The binder covers a largely helical surface of a site-specific integrase from Halorubraceae. This surface has a group of acidic side chains, a cluster of basic ones, and a small uncharged patch formed by leucine, glycine and isoleucine. The binder is a nanobody (VHH) of 125 residues. All structures and binding effects described here come from computation and would have to be confirmed by experiment.

The target sequence, which may represent one domain of the protein, is: MELEPIDPETALELYIAEKEMELSKSTLRSHRSRLGHFIRWCDERDITNLNELTGRKLQEFRLWRRNDGDLCKVSVKTQIDTLRVFIRWLGPSTL

The starting nanobody sequence is: QVQLVETGGGLVQAGGSLRLSCAASGRTSYLYGYAWFRQAPGTEREFVALITRSGRTYYADSVKGRFVISRDNDKNMAYLQMNSLKSEDTAIYYCGASDVPFPILGLSPDEVDYWGQGTQVTVSS

Backbone model:
Amino acid sequence: MELEPIDPETALELYIAEKEMELSKSTLRSHRSRLGHFIRWCDERDITNLNELTGRKLQEFRLWRRNDGDLCKVSVKTQIDTLRVFIRWLGPSTL
Amino acid sequence: QVQLVETGGGLVQAGGSLRLSCAASGRTSYLYGYAWFRQAPGTEREFVALITRSGRTYYADSVKGRFVISRDNDKNMAYLQMNSLKSEDTAIYYCGASDVPFPILGLSPDEVDYWGQGTQVTVSS
């Protein structure tokens, strides 16, 4: 079964619109910030369709994000945990 | 750590056109979007238009079809082309930008991380 392609920015917009009814404004801003780093990484890697994501690419993002922000393990874990929530929300994926 | 400078404001006749520019400098690689707001005397600063990192655009109903927002990522510039200007468009126009992706539903001034100093647009009849 082939899923309709969805670009990272569109997916984020839909995610935030749905979560606005469940999460505080402060929590939503934190999610927007964390997922924003992922959007920037996608742009740098020319990932325009989230169906292109693999476990290998997510590991590449993890390493990139640590170096990009000089983050400790806890901060990187928070970034990845938020990303996993977002990807699971999208539904079936190759990840 | 981003500075924004607006240019292009001025006096224009109703029905005319004007193009505003916003030059971003500093740590611009982290910017996700630009927005234009405006404020007329006796009113609150109101949303006009926004453009996302990938170039998607959203407009206030009052300017839709008349204004066009654009950006040039290589030059770190955003633009607002204003056509078919009306006296109601008279305001100080502010360029805004953010390190965080904009909430496209109900973008408010408190979601904007960086502001320019504003440029006056006056539409005469």
């Amino acid at each position: 079964m082939e899923l309709e392609p969805i670009d990272p920015e569109t997916a984020l917009e839909l995610y935030i619109a749905e979560k606005e009814m469940e999460l505080s404004k402060s929590t939503l801003r934190s999610h927007r910030s964390r997922l924003g780093h992922f959007i920037r990484w996608c742009d740098e890697r020319d990932i325009t369709n989230l169906n292109e994501l693999t476990g290998r690419k997510l590991q590449e993002f993890r390493l990139w994000r640590r170096n990009d922000g000089d983050l400790c393990k806890v901060s990187v874990k928070t970034q990845i945990d938020t990303l996993r929530v977002f990807i699971r929300w999208l539904g079936p994926s190759t990840l | 750590q981003v500075q924004l400078v607006e240019t292009g404001g001025g006096l224009v006749q109703a029905g005319g056109s004007l193009r505003l520019s916003c030059a971003a400098s500093g740590r611009t690689s982290y910017l996700y979007g630009y927005a234009w707001f405006r404020q007329a005397p006796g009113t609150e600063r109101e949303f006009v238009a926004l453009i996302t990192r990938s170039g998607r655009t959203y407009y206030a109903d009052s300017v839709k079809g008349r204004f066009v927002i654009s950006r040039d990522n290589d030059k770190n510039m955003a633009y607002l082309q204003m056509n078919s200007l009306k006296s109601e468009d008279t305001a100080i126009y502010y360029c805004g930008a953010s390190d965080v992706p904009f909430p496209i539903l109900g973008l408010s001034p408190d979601e904007v991380d960086y502001w320019g100093q504003g440029t006056q647009v006056t539409v005469s009849s």

Residues are numbered sequentially along each chain, not by an antibody scheme. In the starting model, the binder's CDR1 loop rests against target I39 and R40, while CDR2 makes polar contacts with target E9, T10, E13 and D43. CDR3 lies across target L12, S33 and G36 and pairs its acidic residues with target K25, R29 and R32. Each variant is made from, and compared with, the best design so far, here called the working design.

## Variant 1: position 32

The substitution is Y to F at position 32 in CDR1, where the tyrosine rests against target I39. The modelled interface improves, and the variant becomes the working design. The phenylalanine contacts target G36 and R40 as well as I39, while binder R53 gives up its contact with R40. Removing the hydroxyl probably lets the ring settle against this patch without burying a polar group.

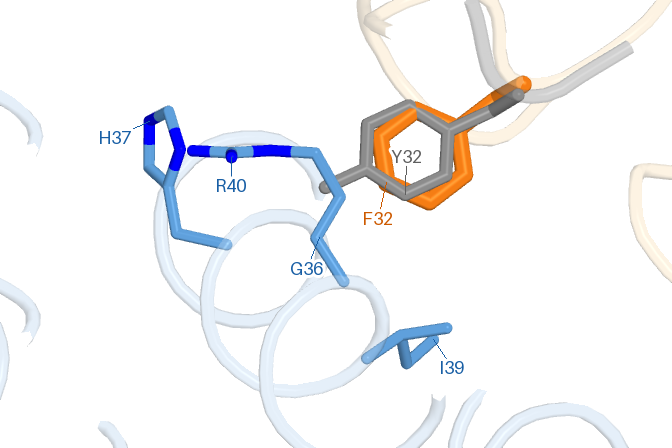
Y to F at position 32 beside target G36, H37, I39 and R40, with the old side chain in gray, the new one in orange and target residues in blue. The close-ups each come from a single predicted structure, whose polar contacts are dashed; only those that persist from model to model count as bonds in the text.

## Variant 2: position 111

In CDR3, E to K at position 111 replaces a glutamate that forms salt bridges with target R29 and R32 and a backbone hydrogen bond with R29. This is predicted to impair binding severely, and the glutamate stays. The variant cannot be placed on the target with confidence. A likely cause is repulsion between the new positive charge and the target's basic cluster.

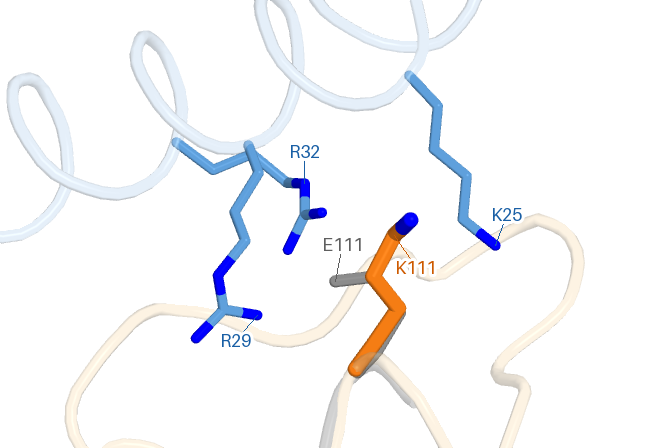
E to K at position 111, superimposed on the working design's pose, with target K25, R29 and R32.

## Variant 3: position 32

F to N at position 32 puts a small amide in place of the ring that contacts target G36, I39 and R40. The modelled interface deteriorates, so the phenylalanine is retained. The asparagine makes no lasting contact with the target, although binder R53 returns to target R40. It appears too short and too polar to cover the patch.

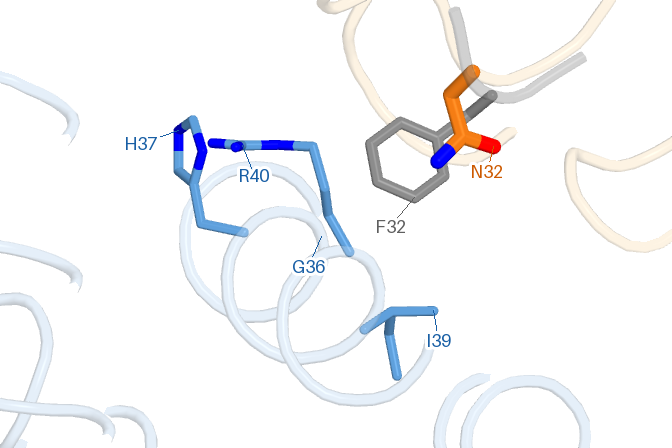
F to N at position 32, with target G36, H37, I39 and R40.

## Variant 4: position 100

V to E at position 100 alters a CDR3 valine that lies against target R29, R32 and S33. The variant is expected to be a much weaker binder and is set aside. No reliable bound arrangement emerges. Although an acid might seem suited to two arginines, the valine may occupy a snug site against their hydrocarbon stems, where a longer, charged side chain would be costly to bury.

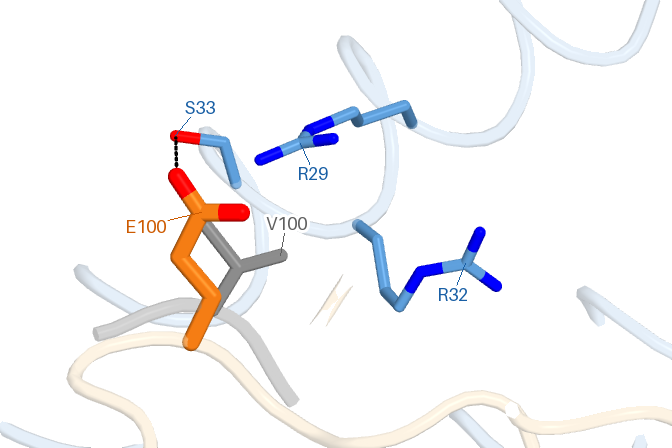
V to E at position 100, with target R29, R32 and S33.

## Variant 5: positions 32 and 52

This variant combines F to G at position 32 with T to S at position 52. The phenylalanine covers target G36, I39 and R40, and the CDR2 threonine hydrogen-bonds to target E9. The pair is predicted to diminish binding greatly, and neither substitution is kept. The position of the nanobody becomes uncertain. Losing the entire ring is the more drastic chemical change, but its effect cannot be separated from that of the serine.

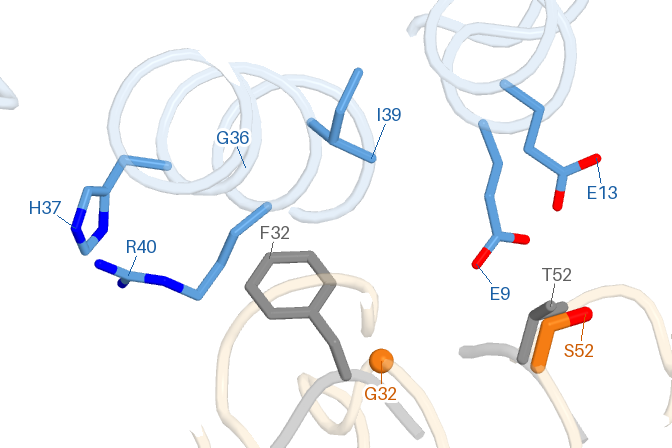
F to G at position 32 and T to S at position 52, with target E9, E13, G36, I39 and R40.

## Variant 6: position 110

D to E at position 110 lengthens a CDR3 side chain that forms a salt bridge with target K25. Predicted binding is essentially unchanged, and the working design keeps its aspartate. The glutamate has no consistent partner on the target, which suggests that this salt bridge contributes little, as is common for ion pairs exposed to water.

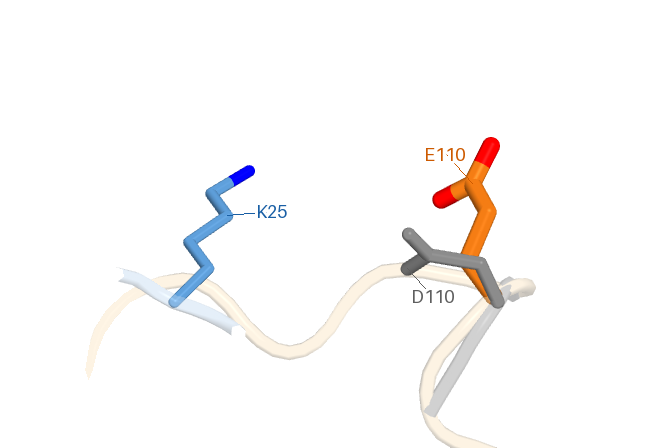
D to E at position 110, with target K25.

## Variant 7: positions 101 and 111

P to Y at position 101 is paired with E to Q at position 111. The CDR3 proline touches target L12 and G36 and shares a backbone hydrogen bond with R32, while the glutamate pairs with target R29 and R32. The modelled interface deteriorates sharply, and both substitutions are discarded.

The tyrosine retains the contacts with target L12 and R32 and adds a hydrogen bond to E9, but no longer touches G36. The glutamine only grazes the two arginines, and binder F32 loses target I39. The bulky tyrosine may disturb the packing around the uncharged patch, although either substitution could contribute.

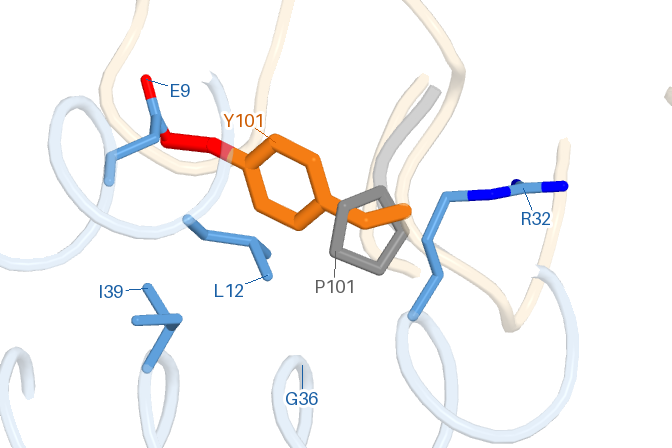
P to Y at position 101, with target E9, L12, R32, G36 and I39.

## Variant 8: position 104

I to A at position 104 trims a CDR3 side chain that leans on target E13. The modelled interface is about as good as before, and the substitution is not adopted. The alanine sits against target I16 and A17 instead, and binder L105 gains a contact with target E20. The loop seems able to adjust to the smaller residue.

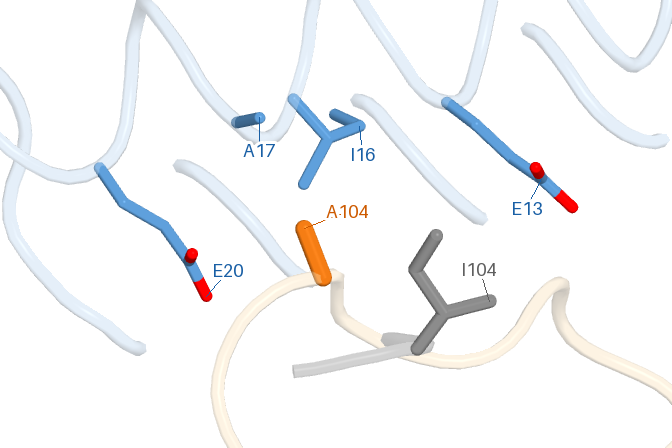
I to A at position 104, with target E13, I16, A17 and E20.

## Variant 9: positions 32 and 98

F to I at position 32 is introduced with S to R at position 98. The ring contacts target G36, I39 and R40, whereas the CDR3 serine has no regular target contact. A far weaker binder is expected, so the working design stands. Modelling yields no dependable complex. The loss of the ring, a large cation in a loop facing basic target residues, or both could be responsible.

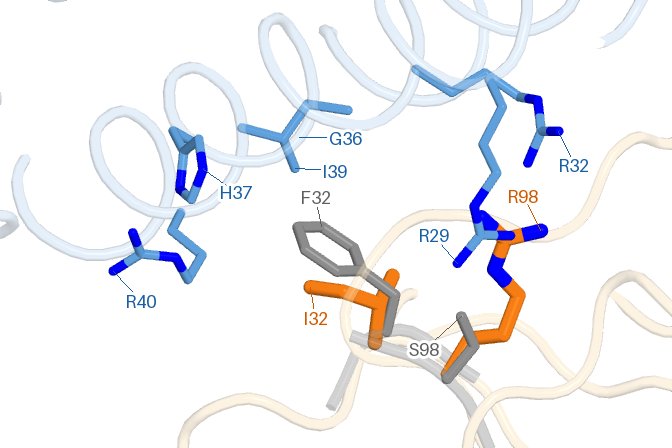
F to I at position 32 and S to R at position 98, superimposed on the working design's pose, with target R29, R32, G36, I39 and R40.

## Variant 10: position 101

P to Q at position 101 replaces the proline that rests on target L12 and G36 and makes a backbone hydrogen bond with R32. The substitution is predicted to impair binding heavily and is dropped. The variant has no well-defined placement on the target. Since the variant with tyrosine here also fares poorly, the site probably favors the compact shape of proline and the restraint it places on the loop.

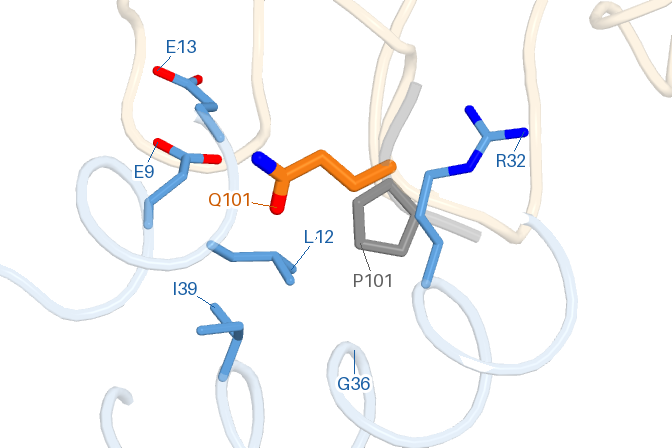
P to Q at position 101, with target E9, L12, E13, R32, G36 and I39.

## Variant 11: positions 30 and 110

Y to W at position 30 accompanies D to E at position 110. The CDR1 tyrosine lies against target R40 and hydrogen-bonds to D68, and the aspartate pairs with target K25. Binding is predicted to stay about the same, and neither change is carried forward.

The tryptophan contacts target H37 and R40 without the bond to D68, the glutamate again lacks a stable partner, and binder Y58 loses its hydrogen bond to target E13. As the change at position 110 is neutral alone, position 30 appears to accept either aromatic residue.

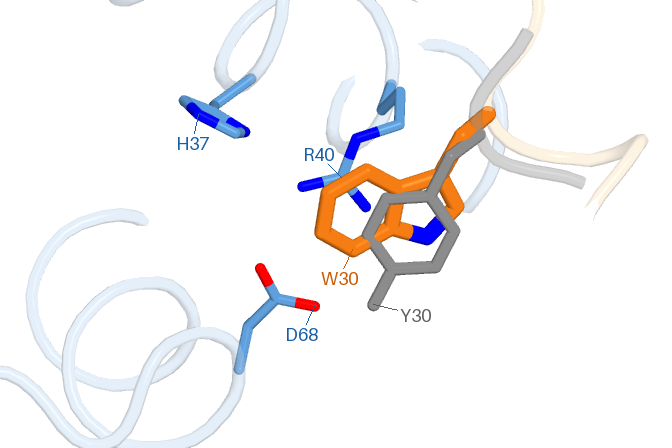
Y to W at position 30, with target H37, R40 and D68.

## Variant 12: position 106

G to S at position 106 adds a side chain to a CDR3 residue with no persistent target contact. This is predicted to boost binding, and the serine joins the working design. It forms a backbone hydrogen bond with target E20. CDR2 contacts also shift: binder T52 moves from target E9 to E13, binder R53 settles against E9, and binder S54 and Y58 each lose a hydrogen bond, to E9 and E13 respectively. Replacing a flexible glycine may steady the loop beside target E20, although the wider rearrangement leaves the cause uncertain.

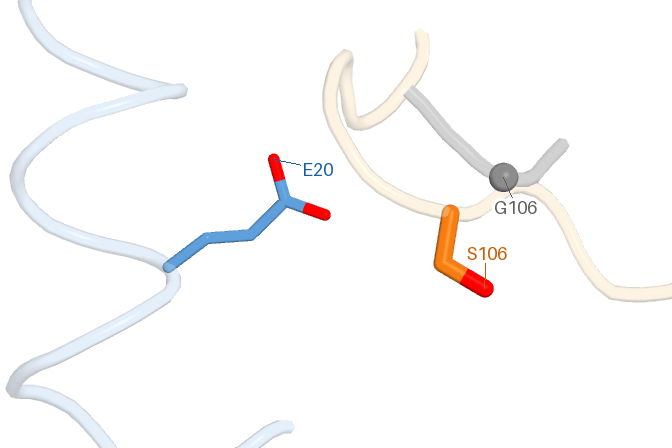
G to S at position 106, with target E20.

## Variant 13: position 32

F to I at position 32 now occurs alone, replacing the ring that spans target G36, I39 and R40. The variant is expected to be a weaker binder, and phenylalanine remains. The isoleucine reaches target G36 and I39 but not R40, which binder R53 contacts again. Among other shifts, binder Y30 gains target H37, and binder T52 returns from target E13 to E9. Hydrophobic character alone seems insufficient, perhaps because a branched chain lacks the broad face of a ring.

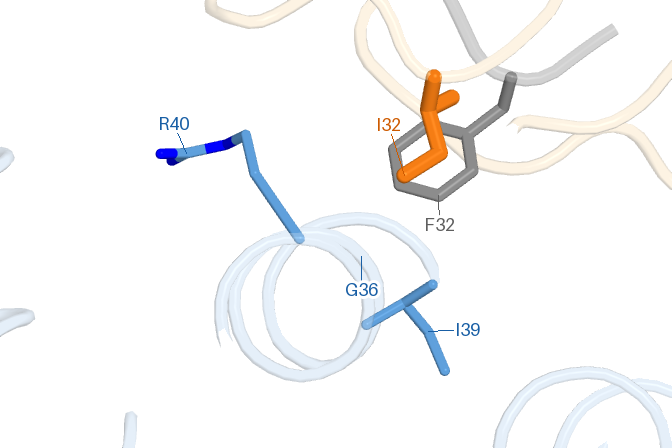
F to I at position 32, with target G36, I39 and R40.

## Variant 14: position 32

F to K at position 32 exchanges the ring on target G36, I39 and R40 for a flexible, charged chain. The substitution is predicted to diminish binding drastically and is not retained. No trustworthy binding geometry is found. Lysine probably both forfeits the aromatic packing and brings a like charge close to target R40.

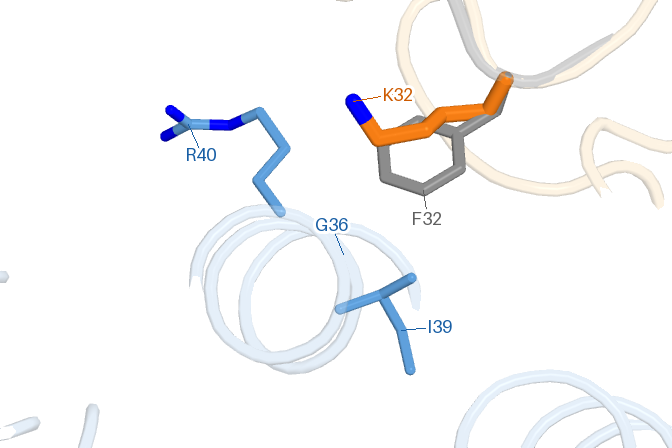
F to K at position 32, superimposed on the working design's pose, with target G36, I39 and R40.

## Variant 15: positions 104 and 111

I to V at position 104 is combined with E to S at position 111. In the working design, the isoleucine touches target I16 and A17 and has a backbone hydrogen bond with E20. The glutamate rests against target K25 and forms salt bridges with R29 and R32. The modelled interface improves, and both substitutions are carried forward.

The valine lies against target E13, and the serine only brushes target R32. CDR2 recovers its earlier hydrogen bonds, from binder T52 and S54 to target E9 and from binder Y58 to target E13, in place of the contacts gained in variant 12. Neither substitution can be credited alone, but the salt bridges at position 111 appear dispensable here. This supports repulsion, more than lost ion pairs, as the explanation for variant 2.

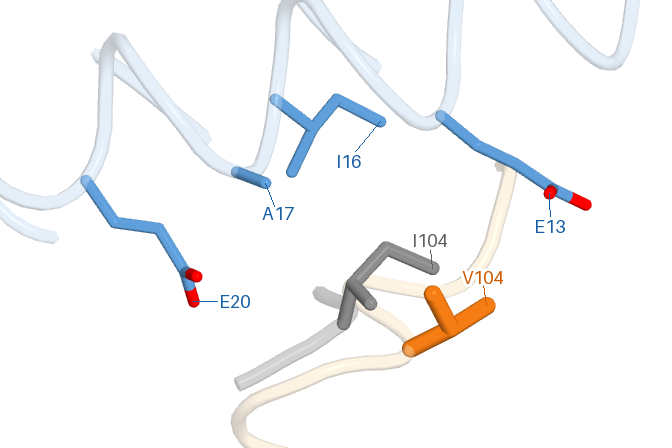
I to V at position 104, with target E13, I16, A17 and E20.

## Variant 16: positions 105 and 110

L to N at position 105 and D to P at position 110 alter two CDR3 residues, a leucine touching target A17 and an aspartate paired with target K25. Together they are predicted to impair binding, and the working design is unchanged. The asparagine scarcely reaches A17, and the proline makes no sustained contact. Because the salt bridge is lost harmlessly in variant 6, reduced nonpolar packing or a backbone constrained by proline is the likelier cause.

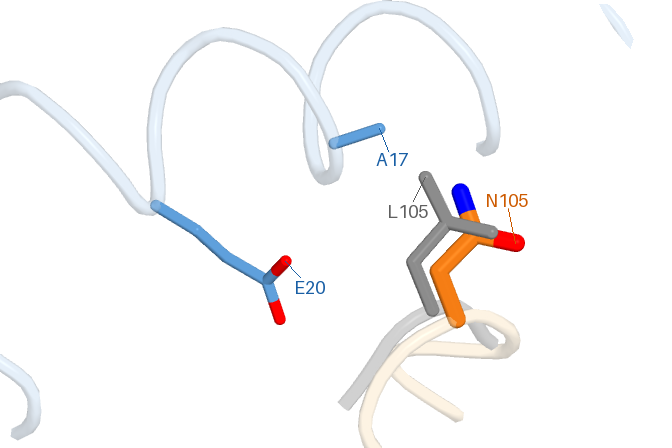
L to N at position 105, with target A17 and E20.

## Variant 17: position 58

Y to G at position 58 removes a CDR2 side chain that hydrogen-bonds to target E13. The modelled interface deteriorates greatly, so the tyrosine is kept. The glycine has no stable contact with the target. The missing bond does not by itself explain so large an effect, since variants 11 and 12 also lack it. The ring may instead support the neighboring loops, or glycine may loosen the backbone.

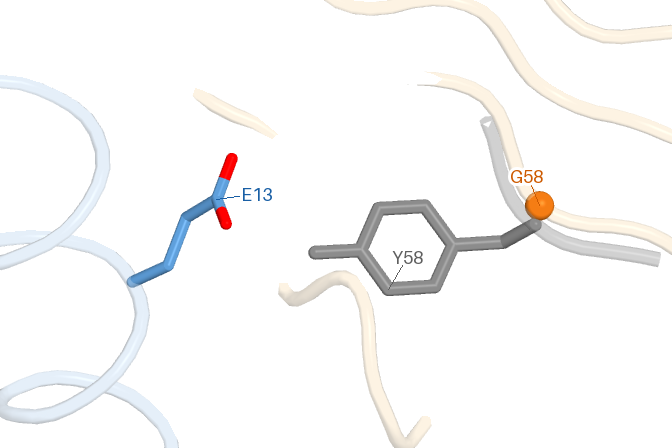
Y to G at position 58, with target E13.

## The final design and the target's preferences

The best design overall is variant 15, which carries Y to F at position 32, I to V at position 104, G to S at position 106 and E to S at position 111. It is expected to be a much stronger binder than the starting nanobody, and its interface is modelled with confidence.

Its sequence is: QVQLVETGGGLVQAGGSLRLSCAASGRTSYLFGYAWFRQAPGTEREFVALITRSGRTYYADSVKGRFVISRDNDKNMAYLQMNSLKSEDTAIYYCGASDVPFPVLSLSPDSVDYWGQGTQVTVSS

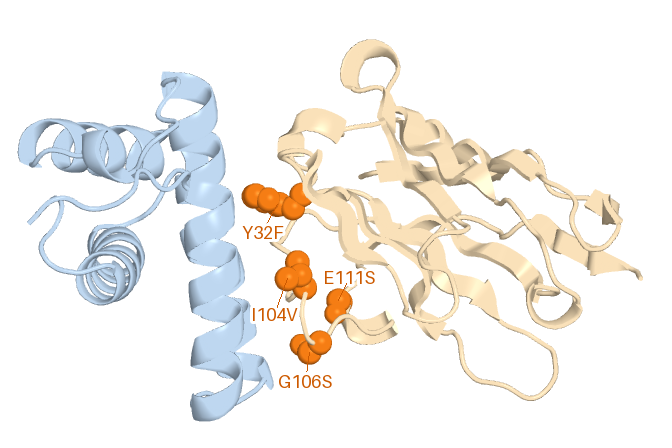
The whole final complex, with the target in pale blue, the binder in pale orange and the side chains that differ from the start as orange spheres.

The predictions favor a closely fitted nonpolar core surrounded by polar contacts. In the core, binder position 32 prefers phenylalanine over target G36 and I39, position 100 a compact valine against target R29, R32 and S33, and position 101 a proline against target L12, R32 and G36. In CDR2, binder T52, R53, S54, R56 and Y58 supply hydrogen bonds and salt bridges to target E9, E13 and D43. Of these, only Y58 is tested alone, and the predictions strongly favor keeping it over glycine.

Around this core, the favored binder has an aromatic residue at position 30 against target R40, aliphatic residues at 104 and 105 against target E13 and A17, and a serine at 106 bonded to target E20. Its salt bridges from positions 110 and 111 appear optional, and a small neutral residue is accepted at 111. The models argue against replacing the ring at 32 with a small, branched or charged residue, placing an acid at 100, exchanging the proline at 101 for a larger side chain, and presenting a positive charge to the target's basic cluster.